# Residue swaps in a minibinder against Streptomyces alpha-amylase

The target was alpha-amylase from Streptomyces.

Target sequence: MRTRRTTVATLTATALLGSGLALTASPAYAAPAPSCVKTRVYNTASDYTVQVRNACDRTVRVKIVMRLGRDSKCTTLRKGQYLYHRTTGLQTWKETVTC

Starting binder sequence: GGGGKGKKLVDPKKYERKKKRLLRMMRKLKKIIRRKIRKAKNSPKKRERYKHYLMVVKMKEKGVKKLKEATEDNLESLEIVKRLMRRILRLINA

Folding the sequences together gives this model.
């Protein structure tokens, strides 16, 4: 079985525009994705797939953080879009974060 | 997980023999990893990494046990898992 990553490249959603308020984590910390961003892991003997779906009513930018491997690219997901990340299971899902 | 262009069966005795041998290898690998975890008590980074490998072996063992039908797809899955177990063995011995 082959490890594959699938990224949907969409228009970048801009973060906060000069509100002057940095309410979220420090620049070195990626915040957990909102609860409307749904992550599922499908694990079989030969396959390990992380599926992220944007069920929010807005565009989000997310990254899949993996254990023992590279994170996915920061990816813009429009409402209803999916991001898939596949491995053989040595690298496993740790967290889905905003970026 | 099965799937593909259609189910093609293989010799069920050969399939079960390969599955049984793989599960035995995975049990042995778990024992080796548990020993490595105990011996790495003064290295938190090594312990975390070995615990991760143990989790992966346990996870794939559950998947292998679910592969019941002697199909070509399931046989290929056994080979894929075997290669992953060999990779883990190399990583813990590096």

All structures and changes in binding described here were computed predictions, not laboratory measurements.

## Binder helices 2 and 3 at the target loops

The first variant swapped K to L at position 60, in binder helix 2. The lysine had hydrogen-bonded to target N43 and to the loop backbone at T44, A45, D47 and T88. The predicted interaction with the target suffered greatly, and the starting design remained the parent. The variant could not be placed reliably, probably because leucine had no way to replace the bonds donated by the lysine's amino group.

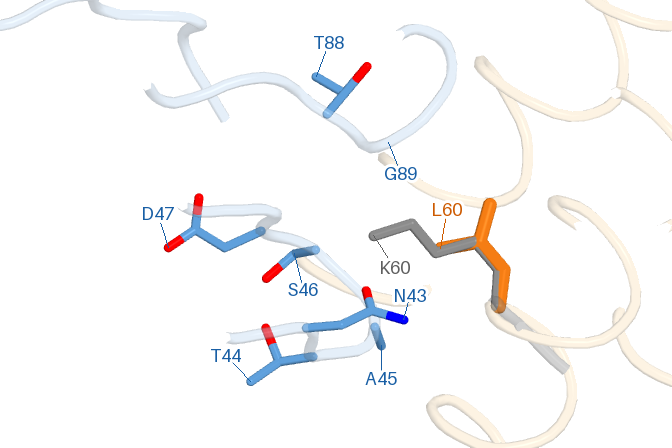
K to L at position 60, laid onto the parent's pose, with the old side chain gray, the new one orange and target residues, including N43, T44 and D47, blue. Each close-up shows one of several predicted models, with close polar atoms joined by dashes; the text goes by what most predictions agree on, which may be fewer bonds.

The next variant combined R to K at position 21, which had no stable target contact in helix 1, with I to H at position 80, where helix 3 rested against target S46. Predicted affinity improved, and this variant became the parent. H80 kept the S46 contact, reached target T88 and hydrogen-bonded to its backbone. Elsewhere, binder H52 gained a bond to target T92 and binder L84 met target G89, although binder S77 lost its bond to S46. Neither swap could be credited alone.

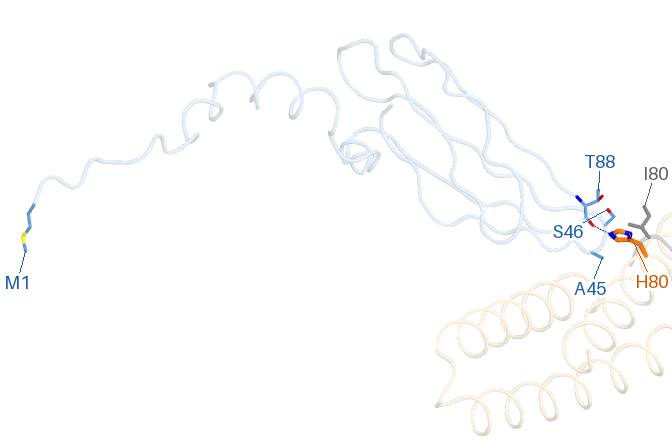
I to H at position 80, with target A45, S46 and T88.

H to Y at position 52 was then paired with H to V at position 80. Binder H52 had lain against target R67, L68 and T92, bonding to T92 and the L90 backbone, while H80 had touched target S46 and T88. The prediction was probably no real difference in affinity, so the parent stayed. Y52 retained the histidine's partners and added a bond to the T92 backbone, whereas V80 lost T88. Both swaps may have been tolerated, or their effects may have cancelled.

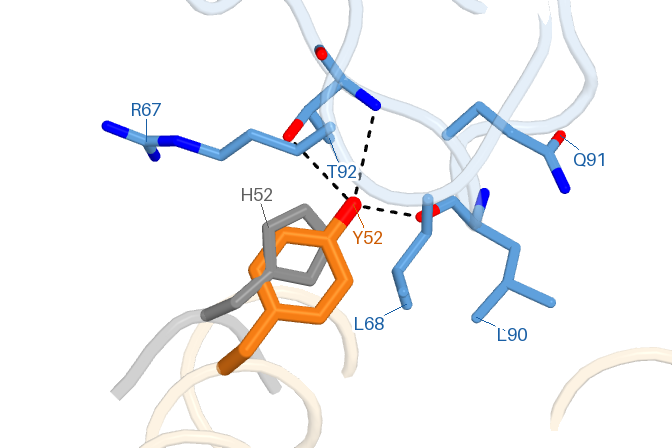
H to Y at position 52, with target R67, L68, L90 and T92.

G to A at position 63 altered a helix 2 residue that had only grazed target N43, T44 and A45. The swap seemed to help predicted binding and was carried forward. A63 settled against target T44 and A45. Its methyl group plausibly filled a small gap beside the loop, and alanine may also have steadied the helix better than flexible glycine.

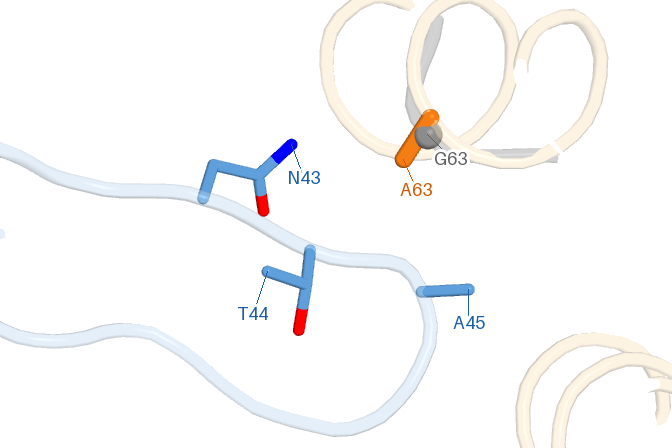
G to A at position 63, with target N43, T44 and A45.

A to G at position 63 was next combined with H to M at position 80. The alanine had contacted target T44 and A45, and the histidine target S46 and T88. Carrying both swaps, the binder was expected to attach far less firmly, and neither was kept. G63 hardly reached the loop, and M80 touched only S46. Removing the methyl group probably contributed, but the methionine's share could not be separated.

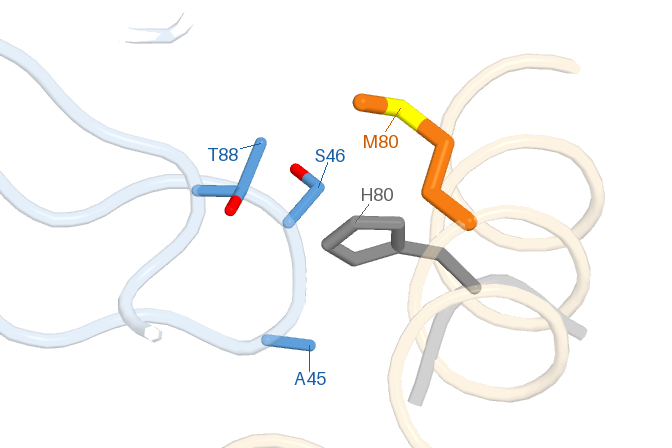
H to M at position 80, with target A45, S46 and T88.

## Around target N43 and the adjoining loop

Another variant joined M to S at position 59 with K to Q at position 60. In the parent, M59 lay against target N43 and Y48 and bonded to N43 through its backbone, while K60 bonded to N43 and the backbone of target T44 and D47. Relative to the parent, the pair was predicted to be strongly detrimental to binding. S59 bonded to N43 but lost the methionine's packing, and Q60 no longer reached D47. Lost nonpolar contact and lost positive charge could both have mattered.

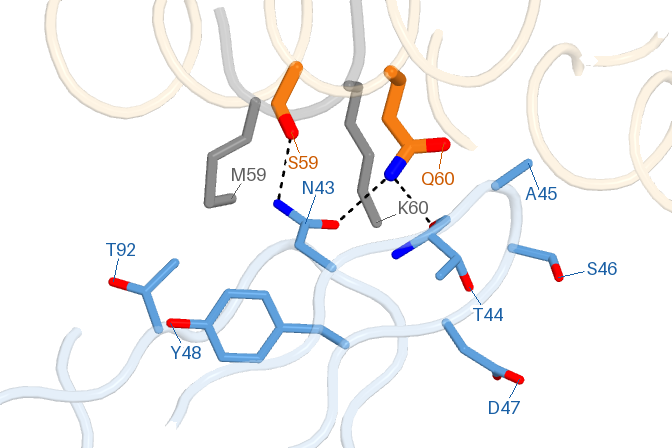
M to S at position 59 and K to Q at position 60, with target N43, T44, D47 and Y48.

K to D at position 60 came with L to Y at position 84. The lysine had bonded to target N43, T44 and D47, and the helix 3 leucine had leaned on target G89 and L90. The modelled interaction suffered severely, and no dependable bound arrangement emerged. A short, negative aspartate was probably ill suited to the loop's backbone oxygens, though the bulkier tyrosine may also have interfered.

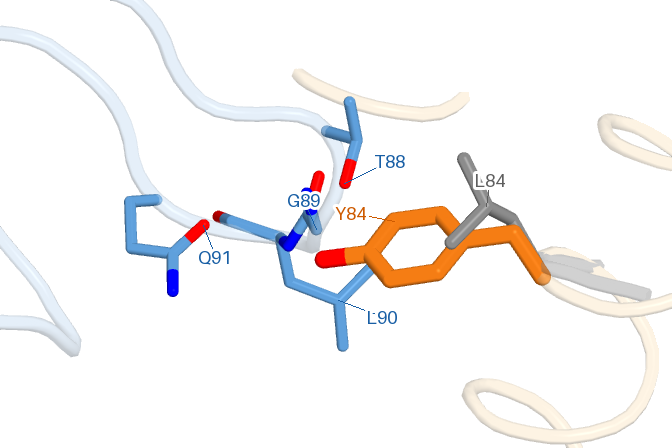
L to Y at position 84, laid onto the parent's pose, with target T88, G89, L90 and Q91.

V to I at position 56 accompanied K to N at position 60. Binder V56 had only brushed target L90 and T92, a helical turn from the lysine's bonds to target N43, T44 and D47. Computed affinity declined sharply, and the binder's placement became uncertain. Asparagine likely lacked the reach and charge of lysine, while the effect of the isoleucine remained unresolved.

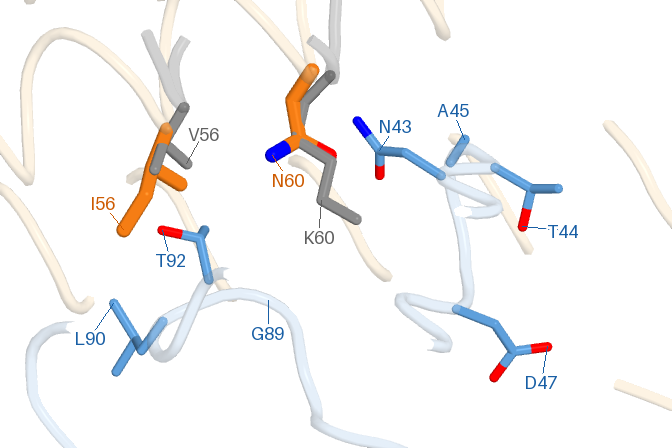
V to I at position 56 and K to N at position 60, with target N43, D47, L90 and T92.

A to I at position 63 was tested with I to E at position 88. Binder A63 had sat against target T44 and A45, and binder I88, in helix 3, against target L90. The prediction pointed to a large loss in affinity. No trustworthy complex was obtained, but crowding at the loop and a charge beside nonpolar L90 were both plausible causes.

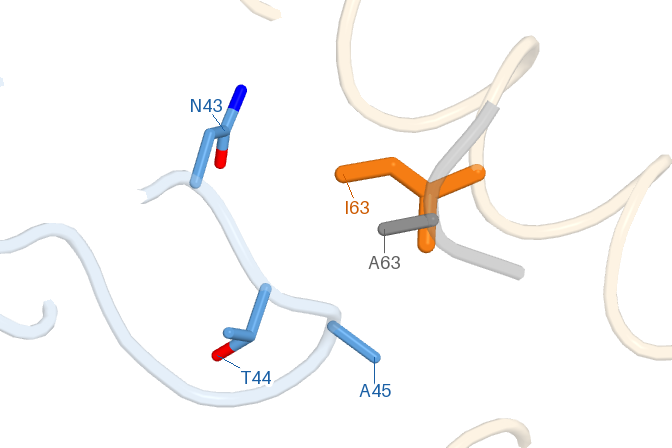
A to I at position 63, with target N43, T44 and A45.

A to I at position 63 was also made alone, again replacing the methyl group that touched target T44 and A45. The swap seemed to hurt predicted binding, though less than the pair had. I63 contacted target N43, T44 and A45, but binder M59 lost its hold on target N43 and Y48, suggesting that the branched side chain displaced its neighbor. The milder loss implied that glutamate at binder position 88 had added harm in the paired variant.

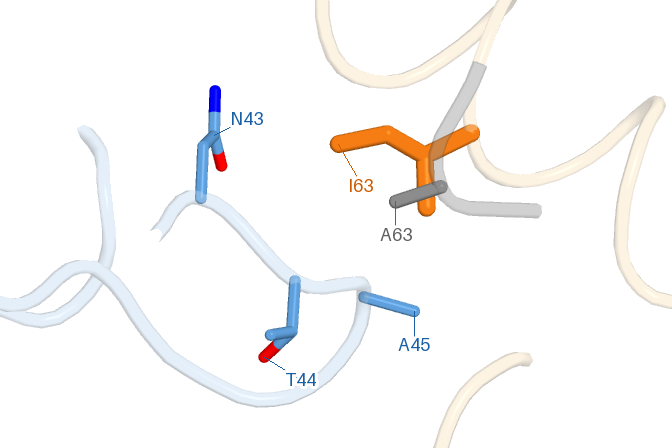
A to I at position 63, beside target N43, T44 and A45.

## The loops bearing target S46 and T88

H to I at position 80 restored the starting residue where histidine had touched target S46 and T88 and bonded to the T88 backbone. With this swap, the binder was expected to attach about as firmly as before, and the parent kept H80. I80 contacted only S46. Binder L84 lost target G89, while binder Y53 and V56 gained contact with target L90. The histidine's bond therefore appeared dispensable, perhaps because packing shifted to compensate.

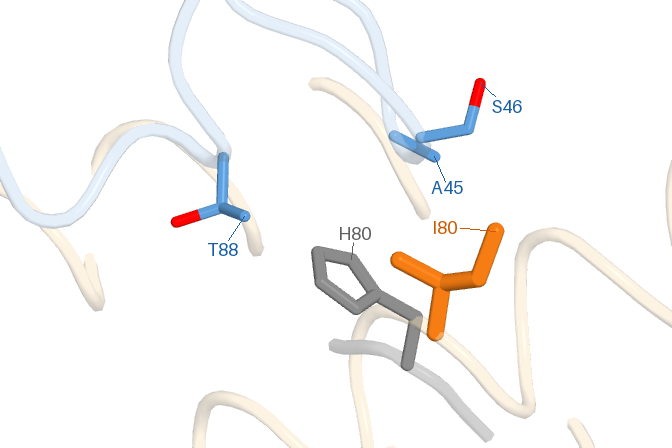
H to I at position 80, with target A45, S46 and T88.

K to R at position 60 placed a different positive group at the site bonded to target N43, T44 and D47. The swap was predicted to be detrimental to binding relative to the parent. R60 bonded to the backbone of target T44, A45 and G89 but lost N43 and D47. Charge alone seemed insufficient, and the broad guanidinium group probably fitted the loop less well than lysine's compact tip.

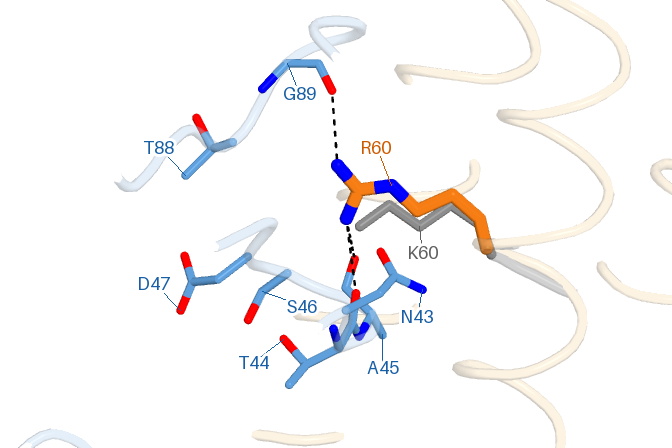
K to R at position 60, with target N43, T44, A45, D47 and G89.

T to I at position 71, a binder loop site without lasting target contact, was combined with H to T at position 80, which had met target S46 and T88. The predicted interaction was essentially unaffected, and the parent was retained. I71 made no stable contact either, and T80 touched only S46. Binder Y53 and V56 again closed on target L90, consistent with an interface that could adjust to several residues at position 80.

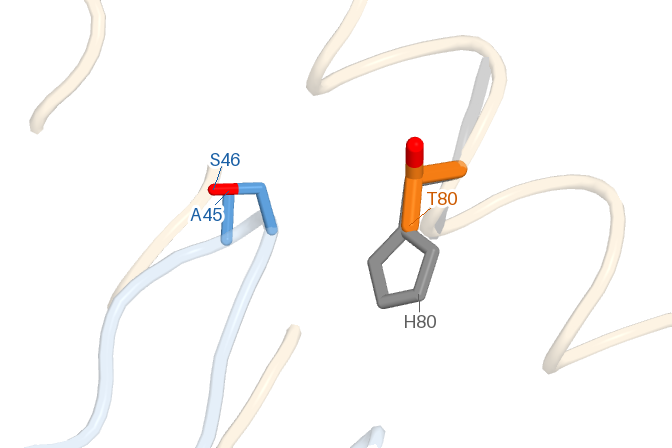
H to T at position 80, with the parent laid onto the new pose beside target A45 and S46.

S to D at position 77 changed a helix 3 serine that had skimmed target A45 and S46. Predicted affinity declined. D77 pressed against A45, while binder H80 lost its bond to target T88 and binder L84 lost target G89. Those contacts had been lost harmlessly in other variants, so they did not explain the result. Partly burying a charge without a partner may have been the cost.

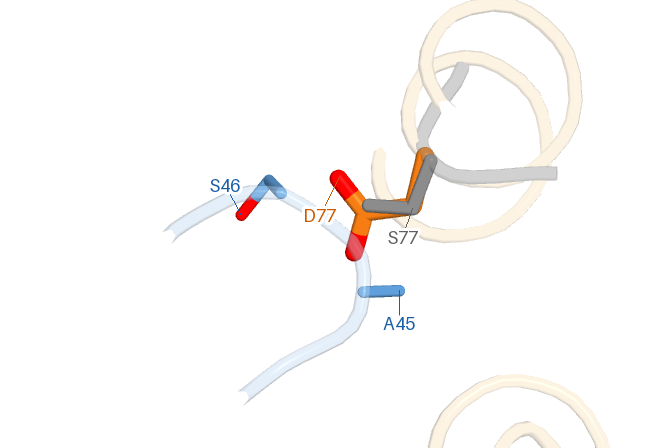
S to D at position 77, with target A45 and S46.

## Packing around target N43, Y48, L90 and T92

M to W at position 59 replaced the residue that lay across target N43 and Y48 and bonded to N43 through its backbone. The computed outcome was a probable loss in affinity. W59 gave up all those contacts and rested on target T92 instead. The rigid indole ring was probably too large for the space that methionine had occupied.

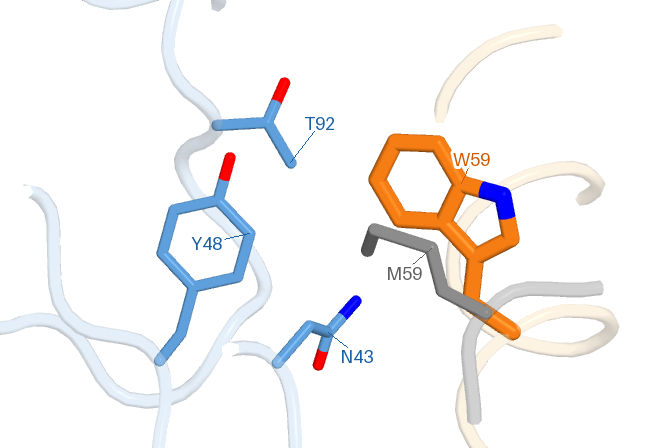
M to W at position 59, with target N43, Y48 and T92.

M to L at position 55 was made together with M to L at position 59. These helix 2 methionines had touched target T92 and target N43 and Y48, respectively. The change seemed to help predicted binding, and the variant became the parent. L55 kept T92, L59 kept its contact and backbone bond with N43 but lost Y48, and binder V56 gained packing with target L90. Leucine's lower flexibility may have favored a settled fit, although the contacts did not clearly explain the gain and neither swap was isolated.

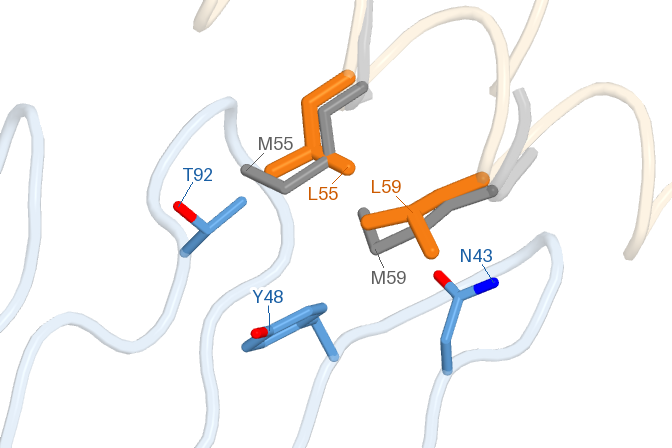
M to L at positions 55 and 59, with target N43, Y48 and T92.

## The target-facing side of binder helix 3

L to R at position 84 replaced the leucine lying against target G89 and L90. Carrying arginine, the binder was expected to attach less firmly than the new parent. R84 kept both contacts and bonded to the backbone of target T88, while binder H80 lost its own bond there. The swap thus appeared merely to trade hydrogen bonds while bringing a charge onto a largely nonpolar patch.

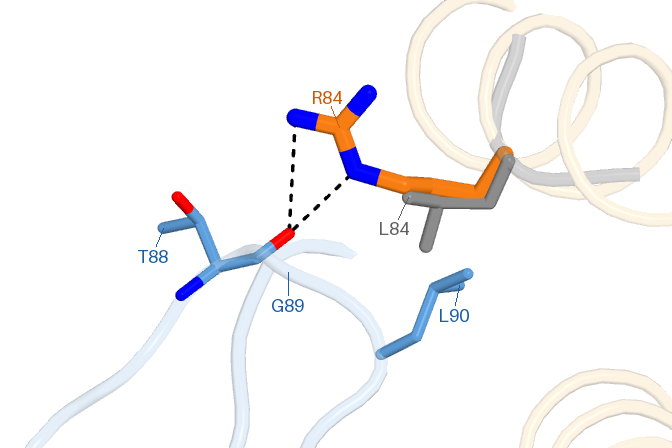
L to R at position 84, with target T88, G89 and L90.

S to T at position 77 was paired with I to T at position 88. The serine had made glancing contact with target A45 and S46, and the isoleucine had rested on target L90. The pair was predicted to be detrimental to binding and was not kept. Binder T77 sat more closely against A45 and S46, but the threonine at binder position 88 scarcely reached L90. Lost hydrophobic contact may have outweighed the added packing, though neither swap was tested alone.

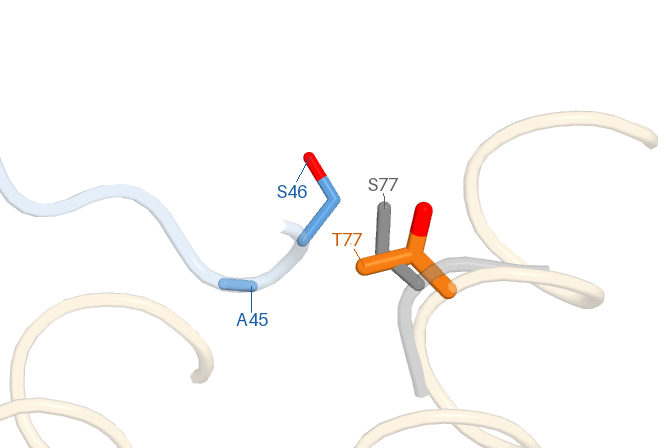
S to T at position 77, with target A45 and S46.

## The whole interface

The best design carried R to K at position 21, M to L at positions 55 and 59, G to A at position 63 and I to H at position 80. It was predicted to bind far better than the starting design, with a confidently modelled interface.

Final binder sequence: GGGGKGKKLVDPKKYERKKKKLLRMMRKLKKIIRRKIRKAKNSPKKRERYKHYLLVVKLKEKAVKKLKEATEDNLESLEHVKRLMRRILRLINA

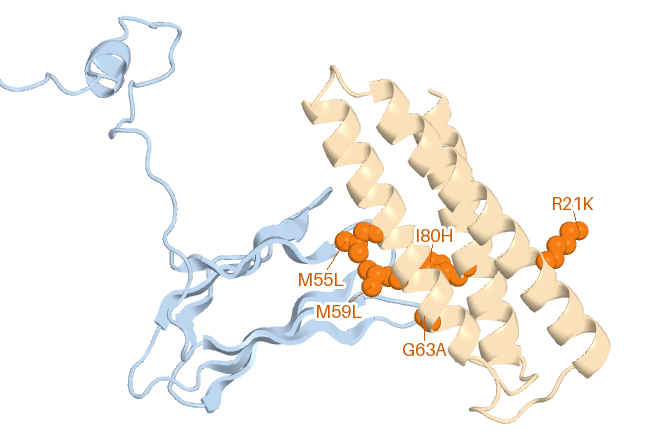
The final complex, with the target pale blue, the binder pale orange and side chains that differ from the start as orange spheres.

Above all, the predictions favored lysine at binder position 60, bonded to target N43 and the backbone of T44 and D47. Every variant that replaced it fared worse, including the arginine variant. Around it they favored modest nonpolar side chains: alanine at 63 against target T44 and A45, and leucines together at 55 and 59 against target T92 and N43.

The favored designs also covered target L90 with leucine at binder position 84 and isoleucine at 88. Position 52 held a ring able to hydrogen-bond to target L90 and T92, with histidine retained and tyrosine tolerated in a paired swap. Position 80 was more permissive, as variants with histidine, isoleucine, valine or threonine fared similarly.

The predictions disfavored glycine or isoleucine at 63, tryptophan at 59, aspartate at 77, arginine at 84 and, on evidence from paired swaps, polar residues at 88. Overall, they favored a well-placed lysine surrounded by snug nonpolar packing over extra bulk or new hydrogen bonds alone.